Mutating a minibinder against a DUF190 protein

The target is a DUF190 domain-containing protein from Burkholderiaceae.

Target sequence: MKGSQLTLFAANQSHRTSRMTVVEWILDKTKEAGIEGATVIEVSESIDAHGKYHAARFFELVDQPVVVTVAAEDARIDALLDSLRHGGVELFYTRCRIEYEVLGAGVRDGGE

Starting binder, 66 residues: PSRFLFIRARFHLQADGTLPADVTIEAGDRVRRYDFDPQVDDPADLPTTIQQAVQAAREAFEREAQ

This is the structural model for those sequences.
């Protein structure tokens, strides 16, 4: 199967248009696009780490950035991005083309 | 059957370069938690270290489902 991996970088804060957090709003739109899963990554750092490791700031811009990643067929990724474009939130994202398969799933005795 | 695969991964970067982490994976009624504590000496390796931990948890989850 051909598709894409989409990685979104979000602030852990309220999304005022939808009355949810930005992350909750992204997950809601992900489900509406028919995407069957999502990964949410949260990174925090100790106060002592802040001055020694600026790496947490590679996710940028706000305290406690959250990363949301999904993988799906390109049509579903396109639909998700279209939905997010109209949400009034600036989101940095990356998109990588992938090939993926579901091994062994969907094999049925009795066939169709 | 269709079910939403949800992965939540939390990483707590320490000043000494350790990265205590937990990854929770949910698919339907199956919920599993995996704990990690890798070392990150070079901040540039942080994104890769995070991805490897999530991938390891996902692979363990898939094996247990088999």

Nothing here is measured in a lab: the structures are computed, and each effect is judged from the predicted interface.

Is the binder improved by R3S/I7V/F11I? Its Arg3 grazes the target's Glu36. Ile7 and Phe11 sit in the binder's first strand, whose backbone hydrogen-bonds to a target strand, and their side chains rest on target Thr39 and on Ile41 and Val43, respectively.

Result: It appears not; predicted binding worsens, and the binder has no reliable placement. Smaller side chains may cover the target strand less well, though no mutation is isolated.

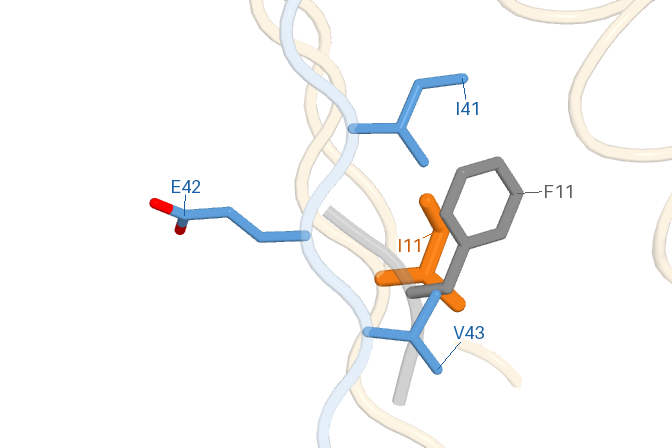
F11I beside target Ile41, Glu42 and Val43, with the old side chain gray, the new one orange and the target's residues blue. Throughout, dashed lines are the polar contacts of just the one model drawn; the description keeps to bonds found in a majority of the models.

If only gains in binding count, does F4L/F6V qualify? The binder's Phe4, in a loop, nestles against target Thr30, Lys31 and Glu36 through Ala38, while Phe6 meets Leu27 and Val40.

Result: It doesn't; predicted binding goes down. Leu4 loses target Thr30 and Ala38, and Val6 keeps only Leu27. Shrinking both side chains together probably leaves this patch underfilled.

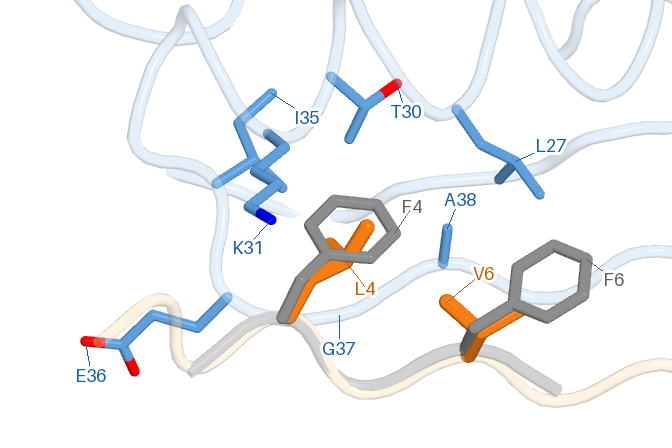
F4L/F6V near target Leu27, Thr30, Lys31 and Ala38, with the old binder laid onto the new pose.

Is L5I/L13Q/Q14I a poorer binder than the baseline, the best design so far? The backbone of binder Leu5 pairs with target Glu36 and Ala38. Leu13 pairs with Ser44 and Ser46 and leans on Glu45 and Tyr53, while Gln14 only brushes Ser46, Ala49 and Tyr53.

Result: Yes, a much poorer one in the prediction, with no trustworthy pose. Polar glutamine may be a bad substitute for leucine against the target's Tyr53 ring.

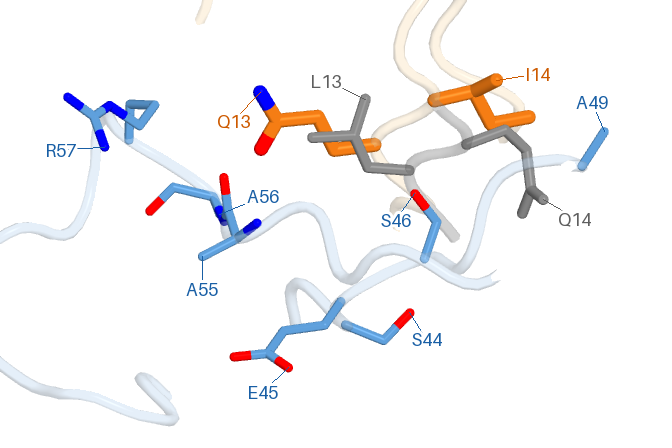
L13Q/Q14I near target Ser44, Glu45, Ser46 and Ala49.

Does R8W/F11H/L13T impair binding? The binder's Arg8 hardly reaches target Val40, whereas Phe11 covers Ile41 and Val43, and Leu13 lies against Glu45 and Tyr53.

Result: Yes, predicted binding is severely impaired, and no dependable complex emerges. Two hydrophobic side chains turn more polar at once, plausibly making them less favorable to bury.

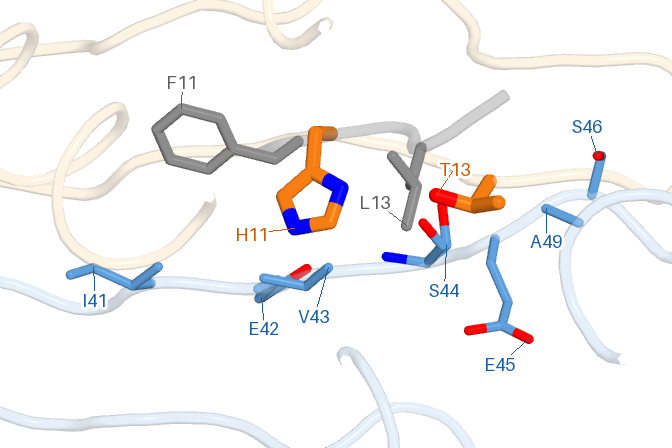
F11H/L13T along target Ile41 through Ser46, with the variant laid onto the earlier design's pose.

What should we expect P47E/V54I to do to binding? Both sit in the binder's helix, where Pro47 has no consistent contact and Val54 just reaches target Thr39.

Result: Probably strengthen it, and this variant becomes the baseline. Glu47 forms a salt bridge with target Arg57 and lies against Phe58, and the longer Ile54 reaches Ile41, although binder Phe11 loses Val43. Either new side chain could account for the gain, and removing a proline may also steady the helix.

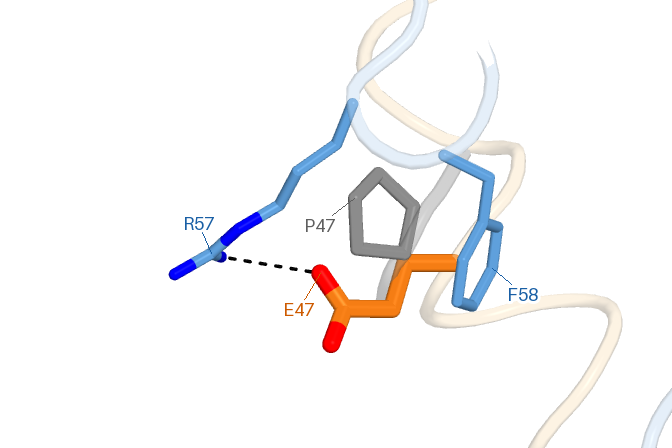
P47E beside target Arg57 and Phe58.

Is the binder improved by S2T/L13Q/L46M? Its Ser2 makes no lasting contact, Leu13 rests on target Glu45 and Tyr53, and Leu46 in the helix now skims Ala56 and Phe59.

Result: It appears not; predicted binding worsens sharply, and the pose shifts. Gln13 keeps its backbone bonds but loses target Tyr53, while Thr2 and Met46 hold nothing steadily. Binder Phe6 and Phe11 gain contacts, but Phe4 leaves target Thr30, Lys31 and Ala38. Strand pairing alone seems insufficient to keep the binder seated.

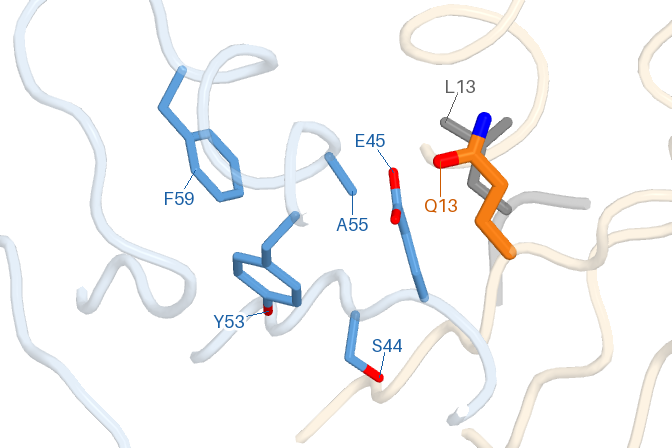
L13Q near target Ser44, Glu45 and Tyr53.

Does L5K/E47D qualify as a gain? The binder's Leu5 bonds through its backbone to target Glu36 and Ala38, and Glu47 engages Arg57 and Phe58.

Result: It doesn't; predicted binding falls. Lys5 preserves the backbone bonds, but Asp47 loses both partners. Aspartate has the same charge as glutamate with one carbon fewer, so reach probably matters here, though Lys5 may share the blame.

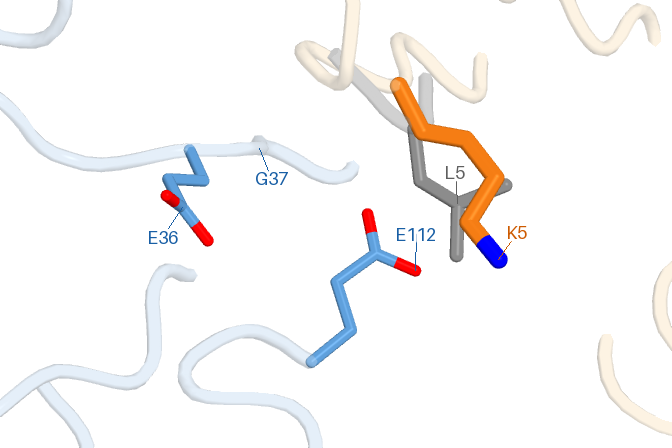
L5K near target Glu36, Gly37 and Glu112.

Is R3G/F4L/F6D a poorer binder than the baseline? Binder Arg3 lightly touches target Glu36, Phe4 spans Thr30, Lys31 and Ile35 through Ala38, and Phe6 sits on Leu27 and Val40.

Result: Yes, far poorer by prediction, and its position is uncertain. Aspartate would put a charge against hydrophobic target residues, a likely penalty on top of losing the Phe4 ring.

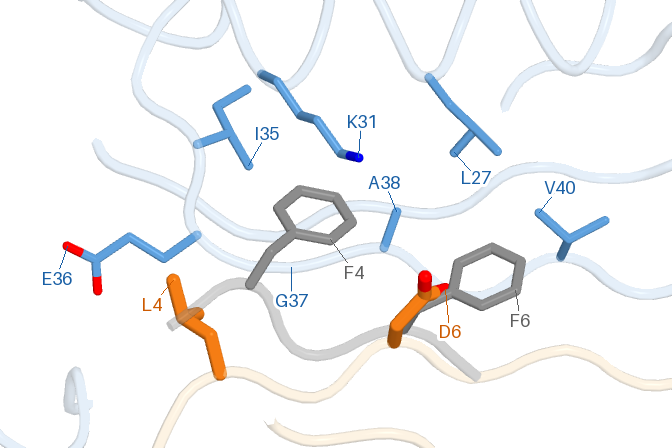
F4L/F6D near target Leu27, Lys31 and Val40, with the variant laid onto the earlier design's pose.

Does S2Y/L5V impair binding? The binder's Ser2 has no regular partner, and Leu5 contributes backbone bonds to target Glu36 and Ala38.

Result: Yes, modelled binding is impaired. Val5 retains those bonds, Tyr2 finds no stable contact, and the binder's Arg58 even gains a hydrogen bond to target Thr39. The contacts don't explain the decline.

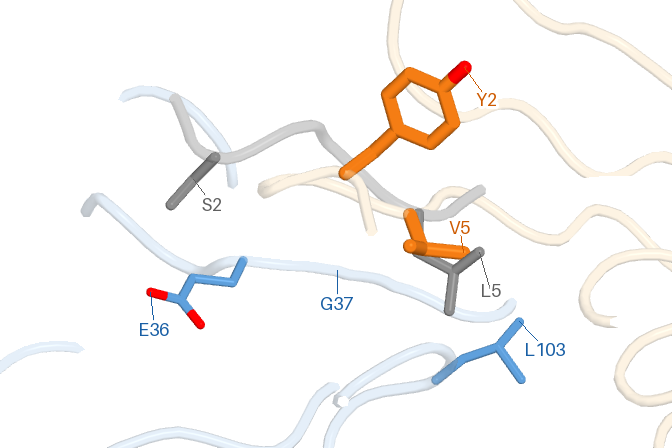
L5V/S2Y near target Glu36, Gly37 and Leu103.

What, if anything, would S2K/R3P/R10K do to binding? Binder Ser2 is unengaged, Arg3 grazes target Glu36, and Arg10 in the strand lies against Glu42.

Result: Probably nothing, so the baseline stays. Lys2 brushes target Val102, Pro3 still grazes Glu36, Lys10 stays on Glu42, and binder Phe11 regains Val43. The first two positions look peripheral, and lysine preserves the positive charge beside the target's glutamate.

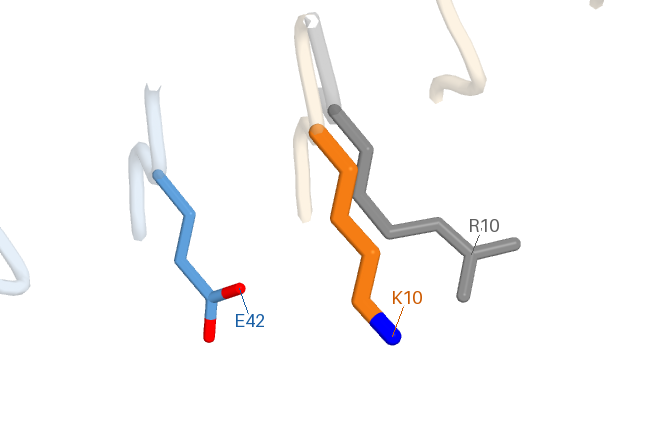
R10K beside target Glu42.

Is the binder improved by L5V/I7L/A9V? These strand residues supply backbone bonds to target Glu36, Ala38, Val40 and Glu42, and Ile7 also presses on Thr39.

Result: It appears not; predicted binding is much worse, with no convincing docked arrangement. Although all three remain hydrophobic, their new shapes might disturb the strand pairing or the binder's own core.

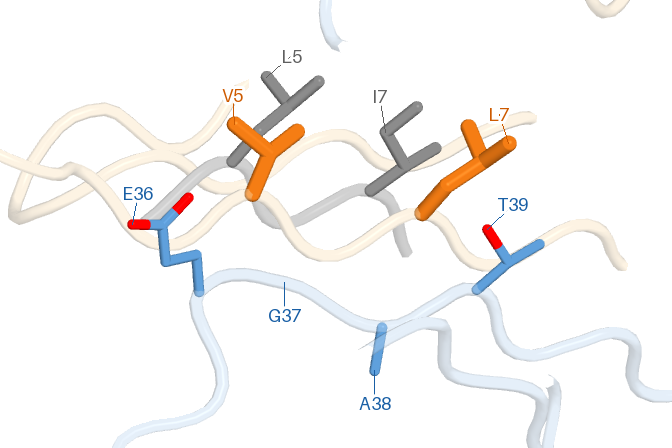
I7L/L5V along target Glu36 through Thr39.

Does F11H/E47Y/I50V make the cut as an improvement? The binder's Phe11 and Ile50 converge on target Ile41 from strand and helix, while Glu47 meets Arg57 and Phe58.

Result: It doesn't; predicted binding drops steeply, and the pose is unresolved. Likely costs are thinner hydrophobic cover for target Ile41 and a neutral tyrosine that cannot form the salt bridge.

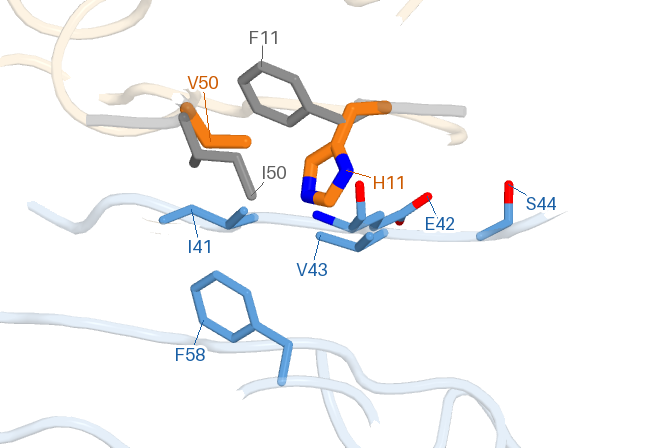
F11H/I50V near target Ile41, Val43 and Phe58, with the variant laid onto the earlier design's pose.

Is R8E/E47D/I50R a poorer binder than the baseline? Binder Arg8 is marginal to target Val40, Glu47 pairs with Arg57 beside Phe58, and Ile50 rests on Ile41.

Result: Yes, it is predicted to be far poorer, with no credible placement. Arginine brings a long, charged side chain to a hydrophobic contact, which probably compounds the shortening at position 47.

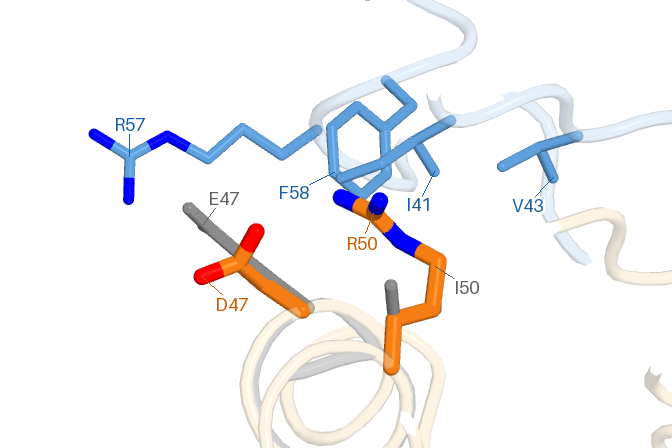
I50R/E47D near target Ile41, Arg57 and Phe58, with the variant laid onto the earlier design's pose.

Does R8Y/F11W/V40I impair binding? The binder's Arg8 skims target Val40, and Phe11 covers Ile41. The binder's own Val40, in a loop, makes a backbone hydrogen bond to target Tyr53.

Result: Yes, computed binding suffers heavily, and the binder has no clear resting place. Tryptophan may be too bulky for the space Phe11 fills, but the other mutations cannot be excluded.

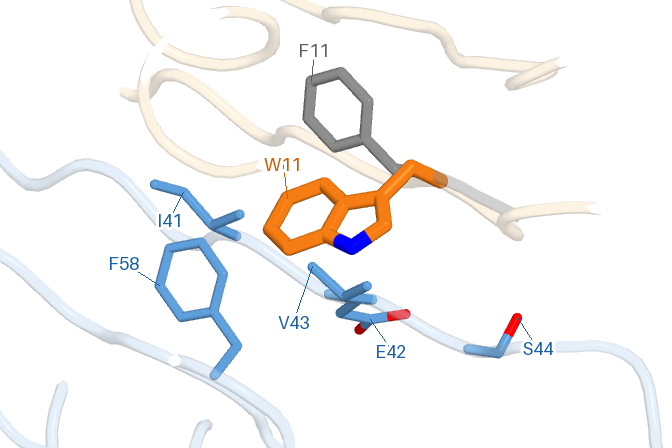
F11W near target Ile41, Val43 and Phe58, with the variant laid onto the earlier design's pose.

What would you expect of F11H/E47D? Binder Phe11 lies on target Ile41 and pairs its backbone with Glu42 and Ser44, while Glu47 holds Arg57 and Phe58.

Result: Probably much weaker binding, and no pose can be trusted. E47D did less harm alongside L5K, which suggests that histidine adds a penalty. Its smaller, polar ring seems ill suited to target Ile41.

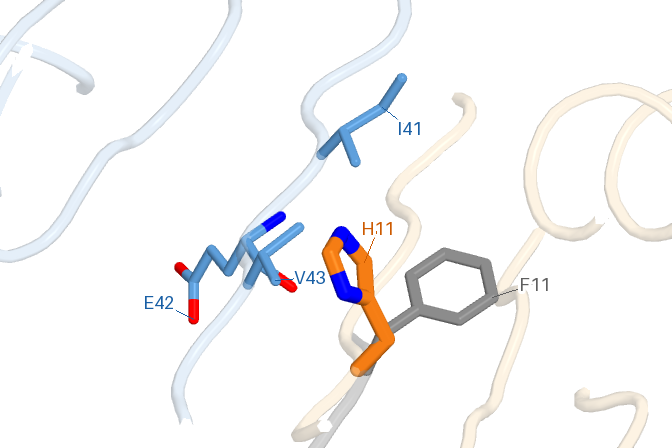
F11H beside target Ile41 through Val43, with the variant laid onto the earlier design's pose.

Is the binder improved by F6I/R10D/H12Q? Along its strand, Phe6 touches target Leu27 and Val40, Arg10 lies against Glu42, and His12 hydrogen-bonds to Ser44.

Result: It appears not; predicted binding worsens. Ile6 keeps only Leu27, Asp10 puts a negative charge near Glu42, and Gln12 scarcely reaches Ser44. Binder Phe11 gains contacts while Phe4 loses target Ala38. Charge repulsion and the lost hydrogen bond are both plausible causes.

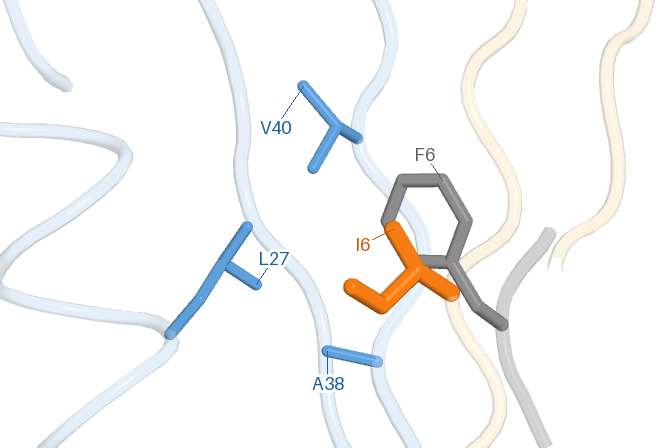
F6I near target Leu27, Ala38 and Val40.

Does L13I/E47R qualify as an improvement? The binder's Leu13 leans on target Glu45 and Tyr53, and Glu47 on Arg57 and Phe58.

Result: It doesn't; predicted binding goes far down. Ile13 keeps its backbone bonds but trades its side-chain partners for Val43 and Ala55. Arg47 touches Phe58 and hydrogen-bonds to its backbone, but the salt bridge is gone. Binder Phe4 loses target Thr30, Lys31 and Gly37 as Phe6 moves in. The charge reversal or leucine's replacement may unsettle the whole fit.

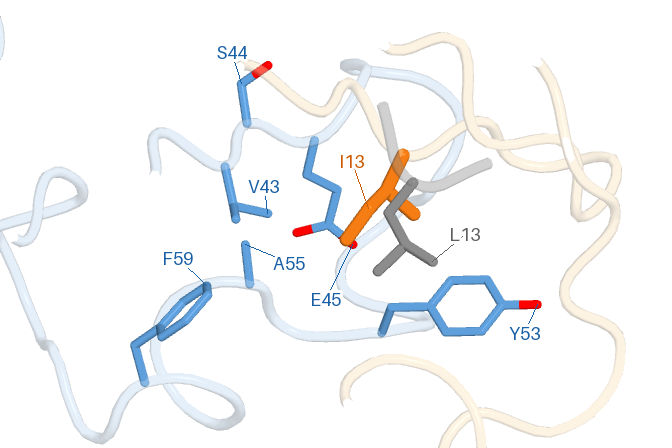
L13I near target Val43, Glu45, Tyr53 and Ala55.

Is P1S/F6L/R63A a poorer binder than the baseline? Binder Pro1 and the helix's Arg63 have no persistent contacts, while Phe6 touches target Leu27 and Val40.

Result: No, it is predicted to bind better and becomes the baseline. Leu6 touches only Leu27, and Ser1 and Ala63 remain unengaged. Binder Leu46 settles onto target Ala55, while Arg10 eases off Glu42. The contacts don't clearly explain the gain. Still, valine and isoleucine at position 6 also lost target Val40, so that loss alone is unlikely to explain their results.

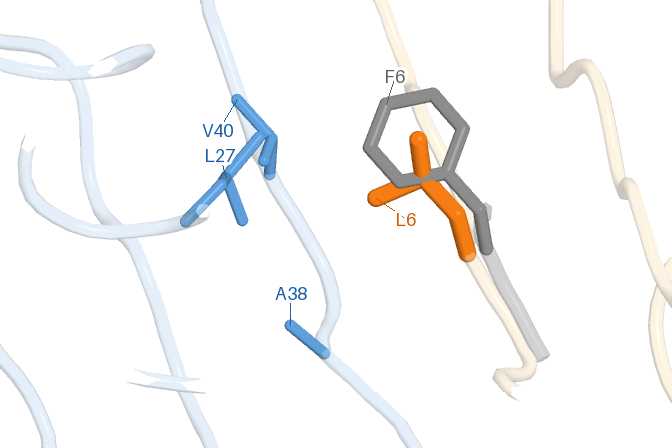
F6L near target Leu27, Ala38 and Val40.

Does R10K/Q51A impair binding? The binder's Arg10 now only brushes target Glu42, and Gln51 in the helix has no steady partner.

Result: No; predicted binding is left about the same, and the baseline stands. Lys10 lies against Glu42, Ala51 stays unengaged, and binder Leu46 loses target Ala55. Lysine again looks like an acceptable stand-in for arginine.

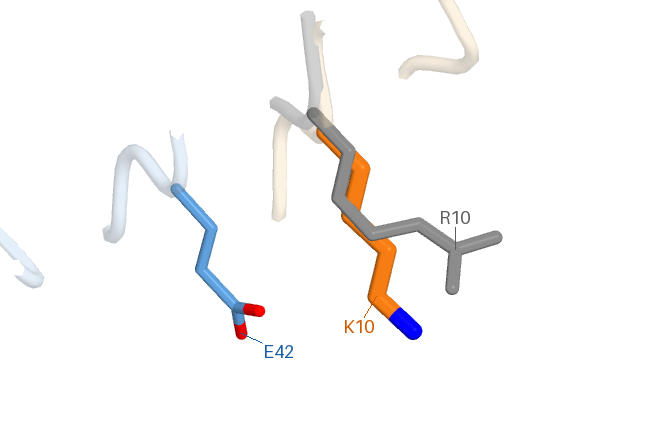
R10K next to target Glu42.

The best design overall combines P47E/V54I with P1S/F6L/R63A. It is predicted to bind far better than the starting binder, with a confidently modelled interface.

Final sequence: SSRFLLIRARFHLQADGTLPADVTIEAGDRVRRYDFDPQVDDPADLETTIQQAIQAAREAFEAEAQ

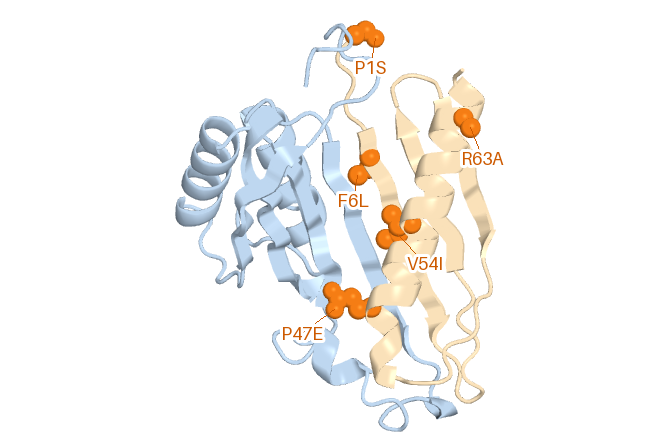
The final complex, with the target pale blue, the binder pale orange and side chains that differ from the start as orange spheres.

The predictions favor a binder that pairs its strand, through the backbones of residues 5, 7, 9, 11 and 13, with the target from Glu36 to Ser46. Well-fitted hydrophobic side chains appear to secure that pairing: Phe4 by target Thr30, Lys31 and Ile35 through Ala38, Leu6 on Leu27, Ile7 on Thr39, Phe11 on Ile41 and Val43, and Leu13 on Glu45 and Tyr53. They also favor keeping binder His12 for its hydrogen bond to Ser44, and a positive charge at position 10 near Glu42.

On the binder's helix, they favor isoleucine at 54 against target Thr39 and Ile41, and glutamate at 47 against Phe58, though the Arg57 salt bridge is not evident in the final model.

Because mutations always came in groups, individual preferences remain inferences. The predictions disfavor variants that shrink Phe4, replace Leu5, Phe11 or Leu13, put a charge at 6 or 50, make position 10 acidic, or shorten Glu47 or reverse its charge.